# Editing a minibinder against holo-[acyl-carrier-protein] synthase

A lone tryptophan sits among the phenylalanines, tyrosine and lysines of a largely helical site on holo-[acyl-carrier-protein] synthase from Halanaerobium. That site was the target for a series of variants of a 71-residue minibinder. Nothing was measured in a lab: both the structures and the effects of the edits were computed.

Target sequence: MIIGTGVDIVKNNRIKVLIQKYEAHFLEKVYTKAEISYCQAKKDYAASFAARFAAKEAVLKALGTGMRNNSWQEIEILNNQLGKPEISLFGKTKTRATELKISNIFLSIAHEKEYSIAQVIMEGVK

Starting binder: MSPEELYARSERAVDGHHPAVEEVRRLYHAGKLTRAQAEYKVDEVVIDIGLVFDPEQVDVIREIVRRRVFN

In silico complex, binder last:
């Protein structure tokens, strides 16, 4: 059963400007160390970061929460060994997902030069 | 978007974070933060707002927050 869905679109330049102006101060507020390490290695690092921010926002929308500042580091998007992005939840965000009886989280990411988009579908039991 | 609309939208964005802005202002004027510490906390507030709003607003948002905190 679908418990929730979320979608978010992010201008890559929004993230690029924040990285340029605030550097580690911005990155360490929003992203995990693993995400920073992965995304900084990319040629188009701004799009890689933007896609993960869109995914975090999509997760929060799917859970029906408004907790942006305290939840971003509780949502981690890393590629598995096959290169597929997967979501891990921690802290209060994980507790919320457990309360909603969510069993599976599906993520799709797309991006182009100007925008990144993420869609999240959460499946669970009544 | 006109300059007047850009400023008005930025002001509304800052108003939506009033408690965070006011806390930094209160601590700074109470002598509990140095100027450098207050500037750091201002940047945290601007980042929080900037994640939701357009890049062209970030500089305007920063100027509004700084005026409210330091004046």
């Amino acid at each position: 059963m679908i418990i929730g869905t979320g979608v978010d679109i992010v201008k890559n330049n929004r993230i690029k400007v924040l990285i340029q102006k605030y550097e580690a101060h911005f990155l360490e507020k929003v992203y995990t160390k693993a995400e920073i390490s992965y995304c900084q290695a990319k040629k188009d690092y701004a799009a890689s970061f933007a896609a993960r921010f869109a995914a975090k926002e999509a997760v929060l929308k799917a859970l029906g929460t408004g907790m942006r500042n305290n939840s971003w580091q509780e949502i981690e998007i890393l590629n598995n060994q096959l290169g597929k992005p997967e979501i891990s939840l921690f802290g209060k965000t994980k507790t919320r997902a457990t309360e909603l009886k969510i069993s599976n989280i599906f993520l799709s990411i797309a991006h182009e030069k100007e925008y990144s988009i993420a869609q999240v579908i959460m499946e669970g039991v009544k | 978007m006109s300059p007047e609309e850009l400023y008005a939208r930025s002001e509304r964005a800052v108003d939506g974070h009033h408690p965070a802005v006011e806390e930094v202002r209160r601590l700074y004027h109470a002598g509990k933060l140095t100027r450098a510490q207050a500037e750091y906390k201002v940047d945290e507030v601007v980042i929080d707002i900037g994640l939701v709003f357009d890049p062209e607003q970030v500089d305007v948002i920063r100027e509004i927050v700084r005026r409210r905190v330091f004046n």

Each round made one edit to the baseline, the best design so far. Edited positions always belong to the binder, and the residues they touch belong to the target.

## Round 1: I to M at position 47

I47, on the binder's second helix, rested against the target's Y22, H25, F26 and K29. Introducing methionine was predicted to lower binding, so isoleucine stayed.

The variant could not be placed reliably on the target, leaving no contacts to interpret. A flexible methionine may suit this aromatic patch less well than isoleucine's particular shape.

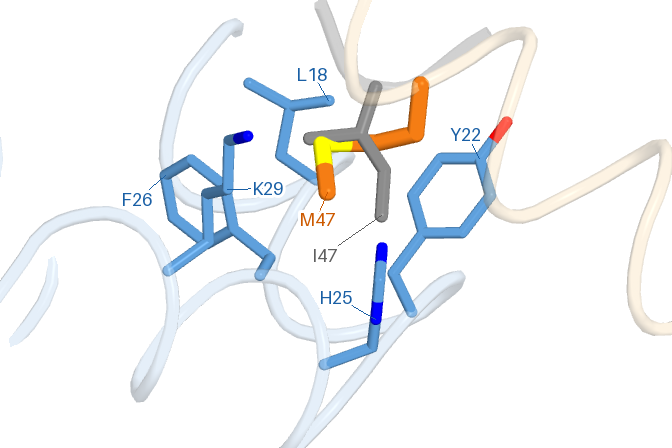
I to M at position 47, with the old side chain in gray, the new one in orange, and the target's L18, Y22, H25, F26 and K29 in blue. In every panel, a dashed line is a polar contact in that particular model; some don't hold up in repeat predictions, and the text doesn't count them.

## Round 2: E to D at position 44

One helical turn away, E44 lay against the target's H25. With aspartate in its place, predicted binding was enhanced, and the edit entered the baseline.

D44 formed a hydrogen bond to H25 and settled against K29 in a salt bridge. Aspartate carries the same charge on a chain one carbon shorter, which probably positioned it to reach both partners.

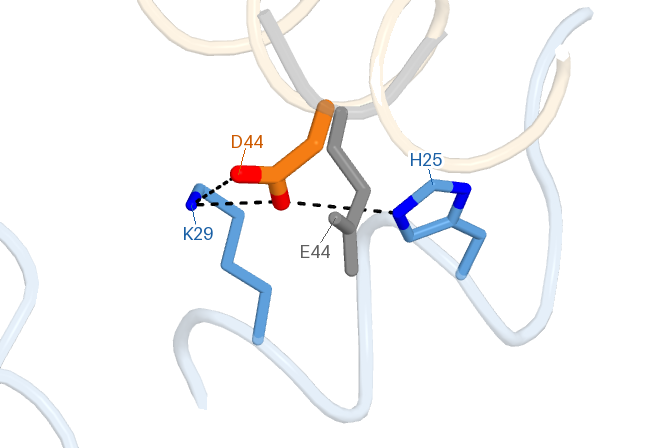
E to D at position 44, beside the target's H25 and K29.

## Round 3: R to H at position 62

R62, on the third helix, only grazed the target's Y22. If it became histidine, the binder was expected to bind better, so H62 was carried forward.

Histidine leaned on K21 and Y22 and hydrogen-bonded to Y22. Those contacts need not be the cause, since removing a long, positive side chain near the positive K21 could itself have helped.

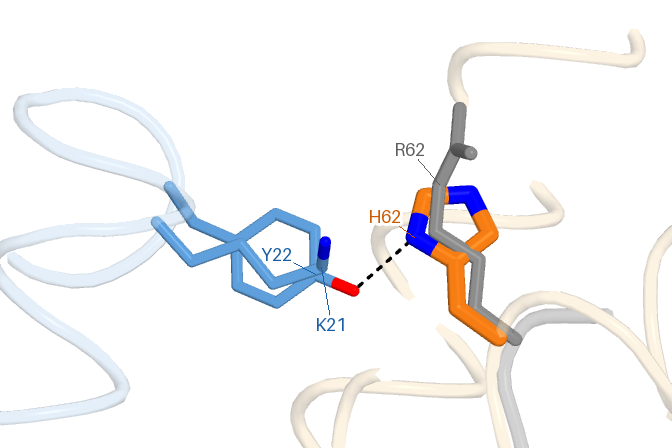
R to H at position 62, with the target's K21 and Y22.

## Round 4: D to A at position 44

D44 linked the target's H25 and K29 through its carboxylate. Predicted binding after the edit to alanine: sharply reduced. The baseline kept aspartate.

Alanine hardly reached either partner. A methyl group offers neither a hydrogen bond nor a charge, which likely explains the loss.

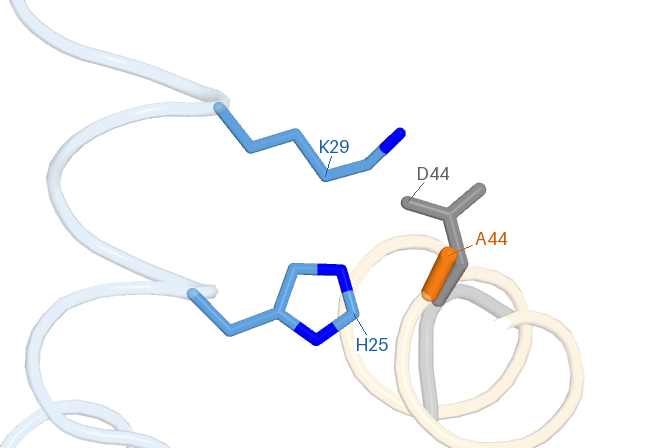
D to A at position 44, with the target's H25 and K29.

## Round 5: I to L at position 47

I47 sat among the target's Y22, H25, F26 and K29. Introducing its isomer, leucine, was predicted to lower binding greatly, and the edit was dropped.

Leucine touched the same residues, but its neighbors shifted. The binder's V46 lost Y22, its L51 lost L18, and its F53 lost a backbone hydrogen bond to R14, although L51 gained V30 and the binder's V58 gained Y22. Moving the side chain's branch point apparently disturbed the wider fit.

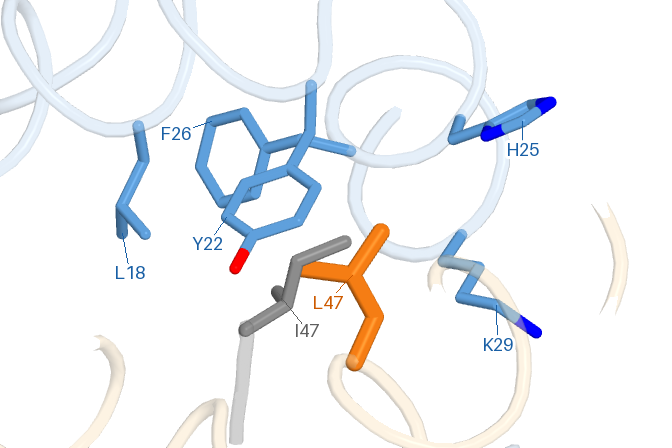
I to L at position 47, among the target's L18, Y22, H25, F26 and K29.

## Round 6: D to V at position 43

D43, on the second helix, lay against the target's Y22. With valine there, modelled binding was much reduced, and the baseline stood.

No dependable bound structure emerged, so contacts cannot explain the result. Valine removes a negative charge near a lysine-rich surface and is a modest helix former, and either could have mattered.

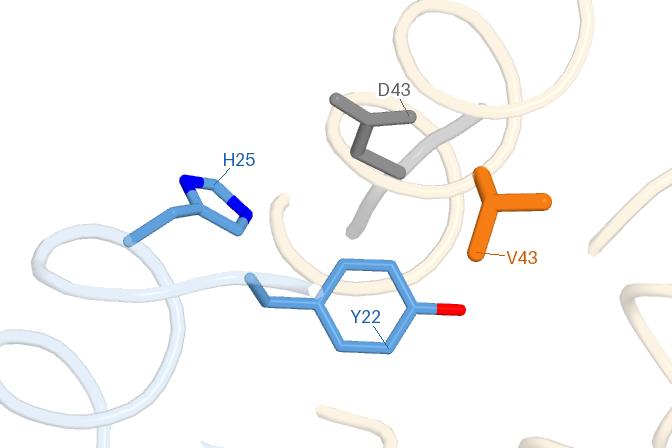
D to V at position 43, near the target's Y22 and H25.

## Round 7: I to P at position 47

I47 met the target's Y22, H25, F26 and K29 from within a helix. If it became proline, the binder was expected to bind far worse. Isoleucine was retained.

The binder's placement was again uncertain. Proline lacks the backbone hydrogen that helical bonding needs, so it probably distorted the main contact helix as well as removing isoleucine's packing.

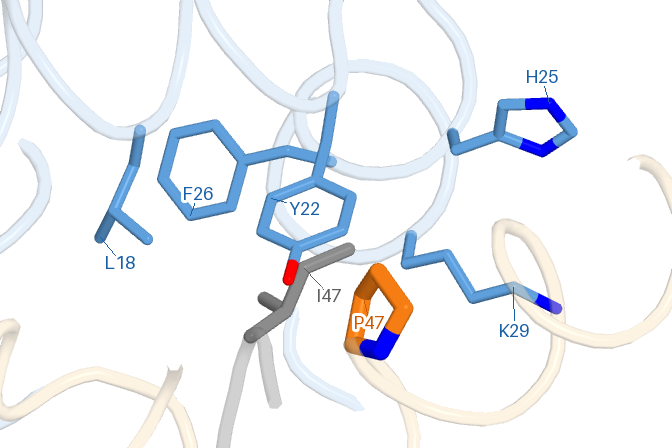
I to P at position 47, with the target's L18, Y22, H25, F26 and K29.

## Round 8: H to Q at position 62

H62 touched the target's K21 and Y22, with a hydrogen bond to the tyrosine. Predicted binding after the edit to glutamine: about unchanged. Histidine remained in the baseline.

Glutamine hydrogen-bonded to K21 instead. Either that compensated, or histidine's contacts had contributed little.

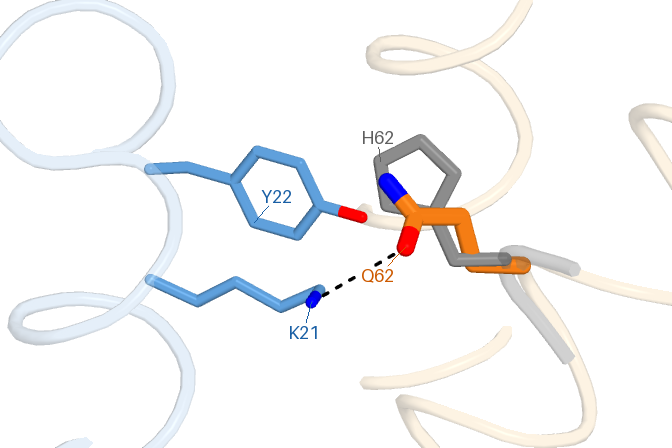
H to Q at position 62, beside the target's K21 and Y22.

## Round 9: D to Y at position 43

D43's partner on the target was Y22. Introducing tyrosine was predicted to lower binding, so the edit was set aside.

The new ring reached both Y22 and H25, but the binder's D44 no longer nestled against K29, and its P55 lost N13. The added surface seemingly did not repay those shifts and the missing charge.

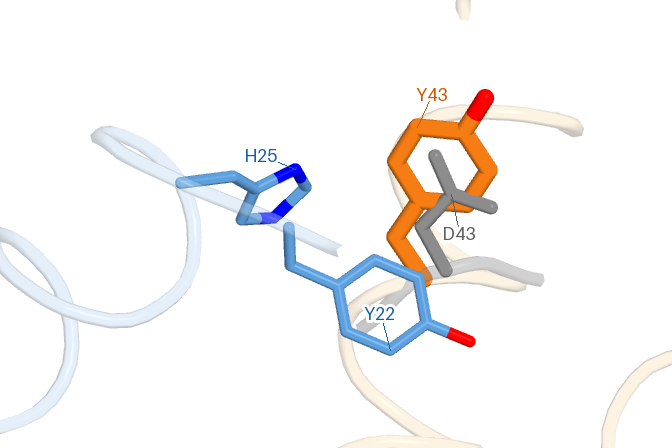
D to Y at position 43, with the target's Y22 and H25.

## Round 10: D to L at position 44

D44 held a hydrogen bond to the target's H25 and a salt bridge to K29. With leucine substituted, computed binding was greatly reduced, and aspartate stayed.

Leucine made little contact with either. The binder's D43 picked up a hydrogen bond to H25, while its P55 lost N13. Because leucine roughly shares aspartate's shape, the result points to polarity and charge as the missing ingredients.

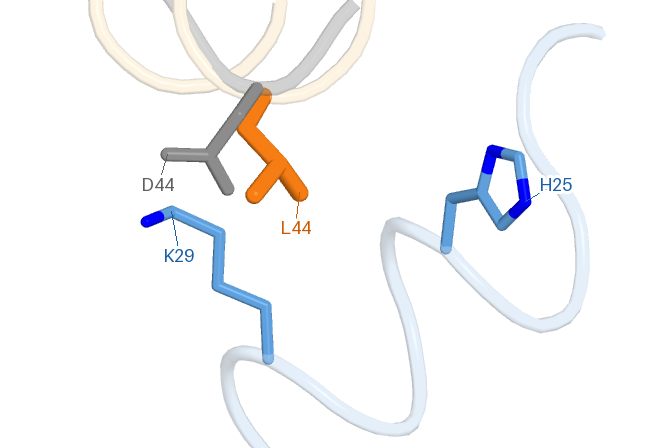
D to L at position 44, near the target's H25 and K29.

## Round 11: I to M at position 47

Methionine was tried again, now in a baseline carrying D44 and H62, where I47 still touched the target's Y22, H25, F26 and K29. With this edit, the binder was expected to bind worse, and it was not kept.

This time the complex could be read, and methionine retained isoleucine's partners. However, the binder's D44 lost its close packing with K29, and its H62 left Y22 and hydrogen-bonded to K21. The longer side chain may have nudged the surrounding interface out of place.

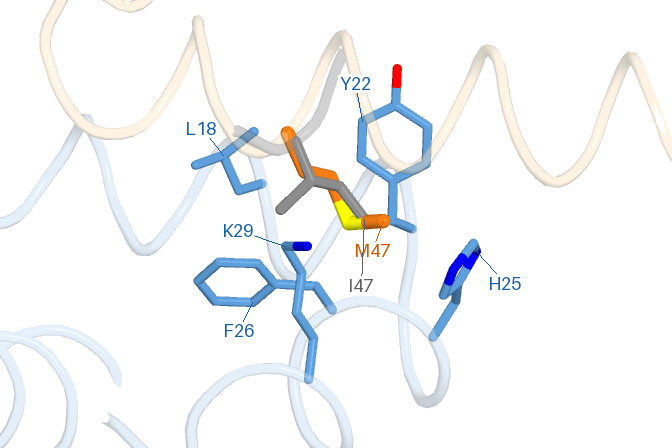
I to M at position 47, among the target's L18, Y22, H25, F26 and K29.

## Round 12: I to V at position 47

I47 spanned the target's Y22, H25, F26 and K29, and valine offers the same branching with one carbon fewer. Predicted binding after the edit: much reduced. The baseline did not change.

Valine fell short of H25. The binder's D44, P55 and H62 also lost packing against K29, N13 and K21, respectively, though its V58 gained Y22. Isoleucine's reach therefore seemed to matter along with its branching.

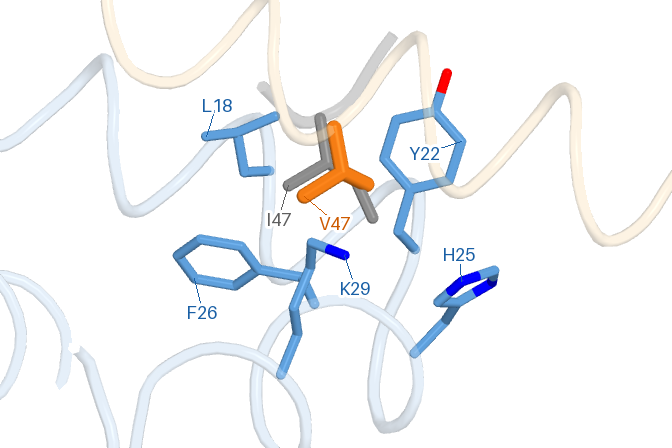
I to V at position 47, with the target's L18, Y22, H25, F26 and K29.

## Round 13: D to S at position 44

D44 engaged both H25 and K29 on the target. Introducing serine was predicted to lower binding, so aspartate remained.

Serine hydrogen-bonded to K29 but gave up the salt bridge and the bond to H25. That remaining polar link may be why it cost less than alanine or leucine.

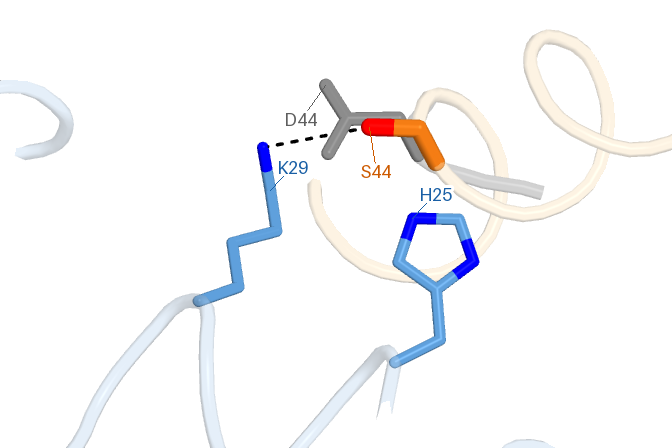
D to S at position 44, beside the target's H25 and K29.

## Round 14: V to Y at position 52

V52, at the end of the second helix, only brushed the target's R14. With tyrosine there, modelled binding was enhanced, and Y52 joined the baseline.

Tyrosine lay against the target's F53 and E57 and hydrogen-bonded to E57. It likely helped by reaching surface that valine could not, offering a ring to the phenylalanine and a hydroxyl to the glutamate.

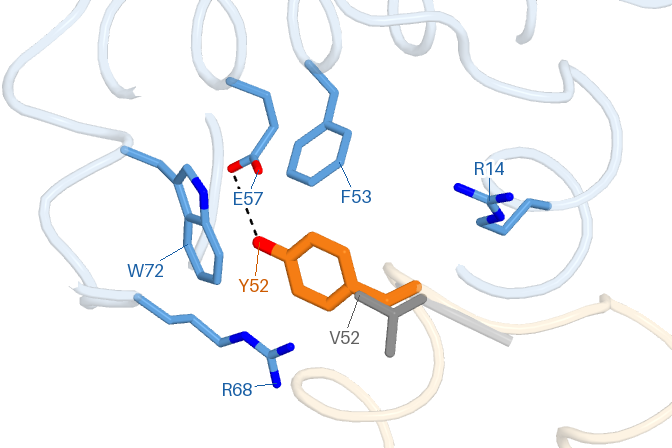
V to Y at position 52, with the target's R14, F53, E57, R68 and W72.

## Round 15: D to E at position 54

D54, in the loop between the second and third helices, scarcely reached the target's K11. If it became glutamate, the binder was expected to bind about equally well. The baseline kept D54.

The longer side chain did form a salt bridge with K11. Such pairs can yield little when they must displace water and restrain flexible side chains, as may have happened here.

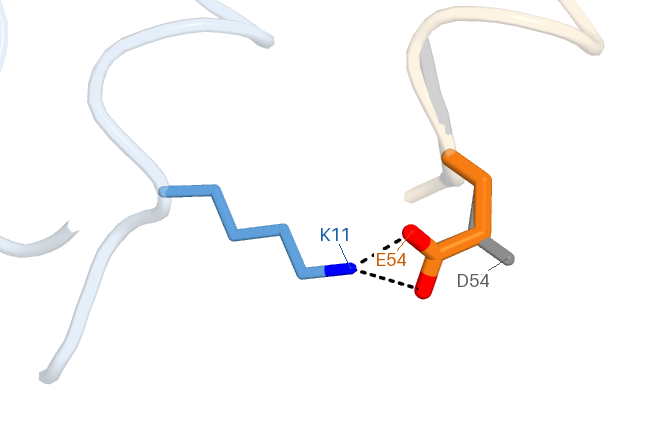
D to E at position 54, next to the target's K11.

## Round 16: G to L at position 50

G50, in the second helix, had only glancing contact with the target's R14 and L18. Predicted binding after the edit to leucine: steeply reduced. Glycine stayed.

The new leucine touched L18, but the binder's L51 lost that same partner. Its Y52 also lost the target's F53 and the hydrogen bond to E57. Having no side chain probably let glycine bring the helix close enough for its neighbors to engage.

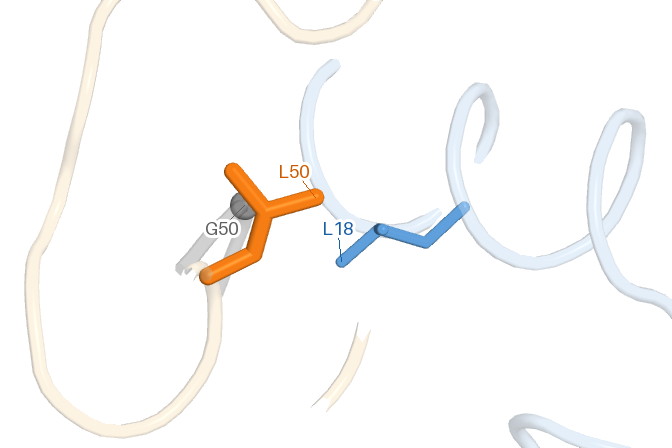
G to L at position 50, beside the target's L18.

## Round 17: H to A at position 62

H62 rested on the target's K21 and Y22 and hydrogen-bonded to the latter. Introducing alanine was predicted to leave binding essentially intact, and the baseline kept histidine.

Alanine only skimmed Y22. With histidine, glutamine and alanine all comparable, the gain in round 3 most plausibly came from removing arginine.

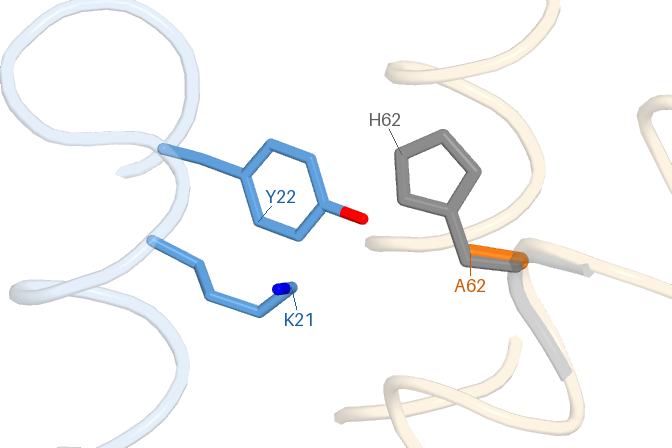
H to A at position 62, near the target's K21 and Y22.

## Round 18: F to S at position 53

The binder's own F53, in the loop after the second helix, made a backbone hydrogen bond to the target's R14. With serine in its place, predicted binding was enhanced, and the edit was kept.

S53 lost that bond and had little contact with R14, so the contacts do not explain the gain. A small polar residue may simply suit this loop better.

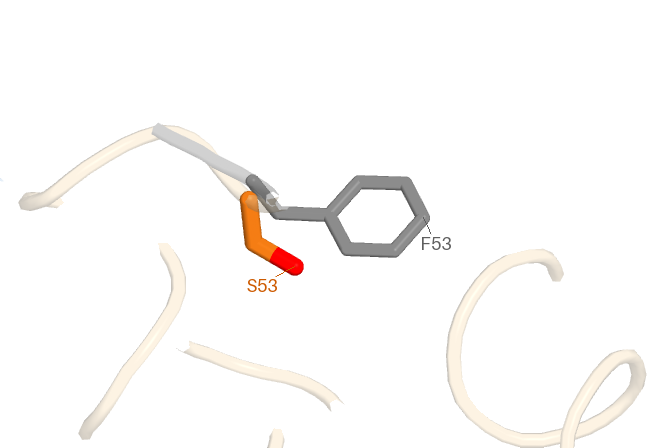
F to S at position 53, with no target residue close enough to be drawn.

## The resulting design

The best design combined E to D at position 44, V to Y at position 52, F to S at position 53 and R to H at position 62. Its predicted binding ranked far above the start's, and its interface was modelled with confidence.

Final binder: MSPEELYARSERAVDGHHPAVEEVRRLYHAGKLTRAQAEYKVDDVVIDIGLYSDPEQVDVIHEIVRRRVFN

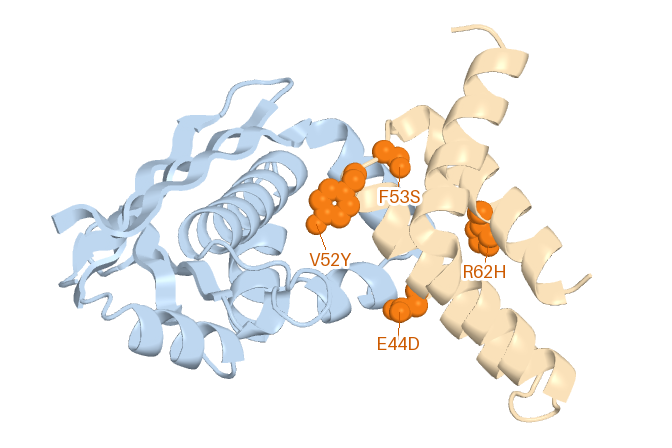
The whole final complex, with the target in pale blue, the binder in pale orange, and side chains that differ from the start as orange spheres.

## What this target wants from a binder

The predictions favored a closely fitted second helix. At position 47 they preferred isoleucine against the target's Y22, H25, F26 and K29, and at position 44 aspartate to link H25 and K29. They also favored aspartate at 43 beside Y22, glycine at 50 near L18, and tyrosine at 52, which in the final model reached the target's F53, E57 and W72.

Other interface positions were never edited, so their preferences remain untested. The binder's L51 sat against the target's L18, F26, F53 and W72, and its D48 and D59 formed salt bridges with K29 and K21, respectively. Its Y40, V46, P55 and V58 supplied further packing.

The predictions disfavored reshaping position 47, even conservatively, removing the acids at 43 or 44, and adding bulk at 50. They preferred serine to phenylalanine at binder position 53, and accepted histidine, glutamine or alanine at 62, where arginine was the residue to avoid. A new contact alone did not ensure better predicted binding, especially when neighboring residues lost theirs.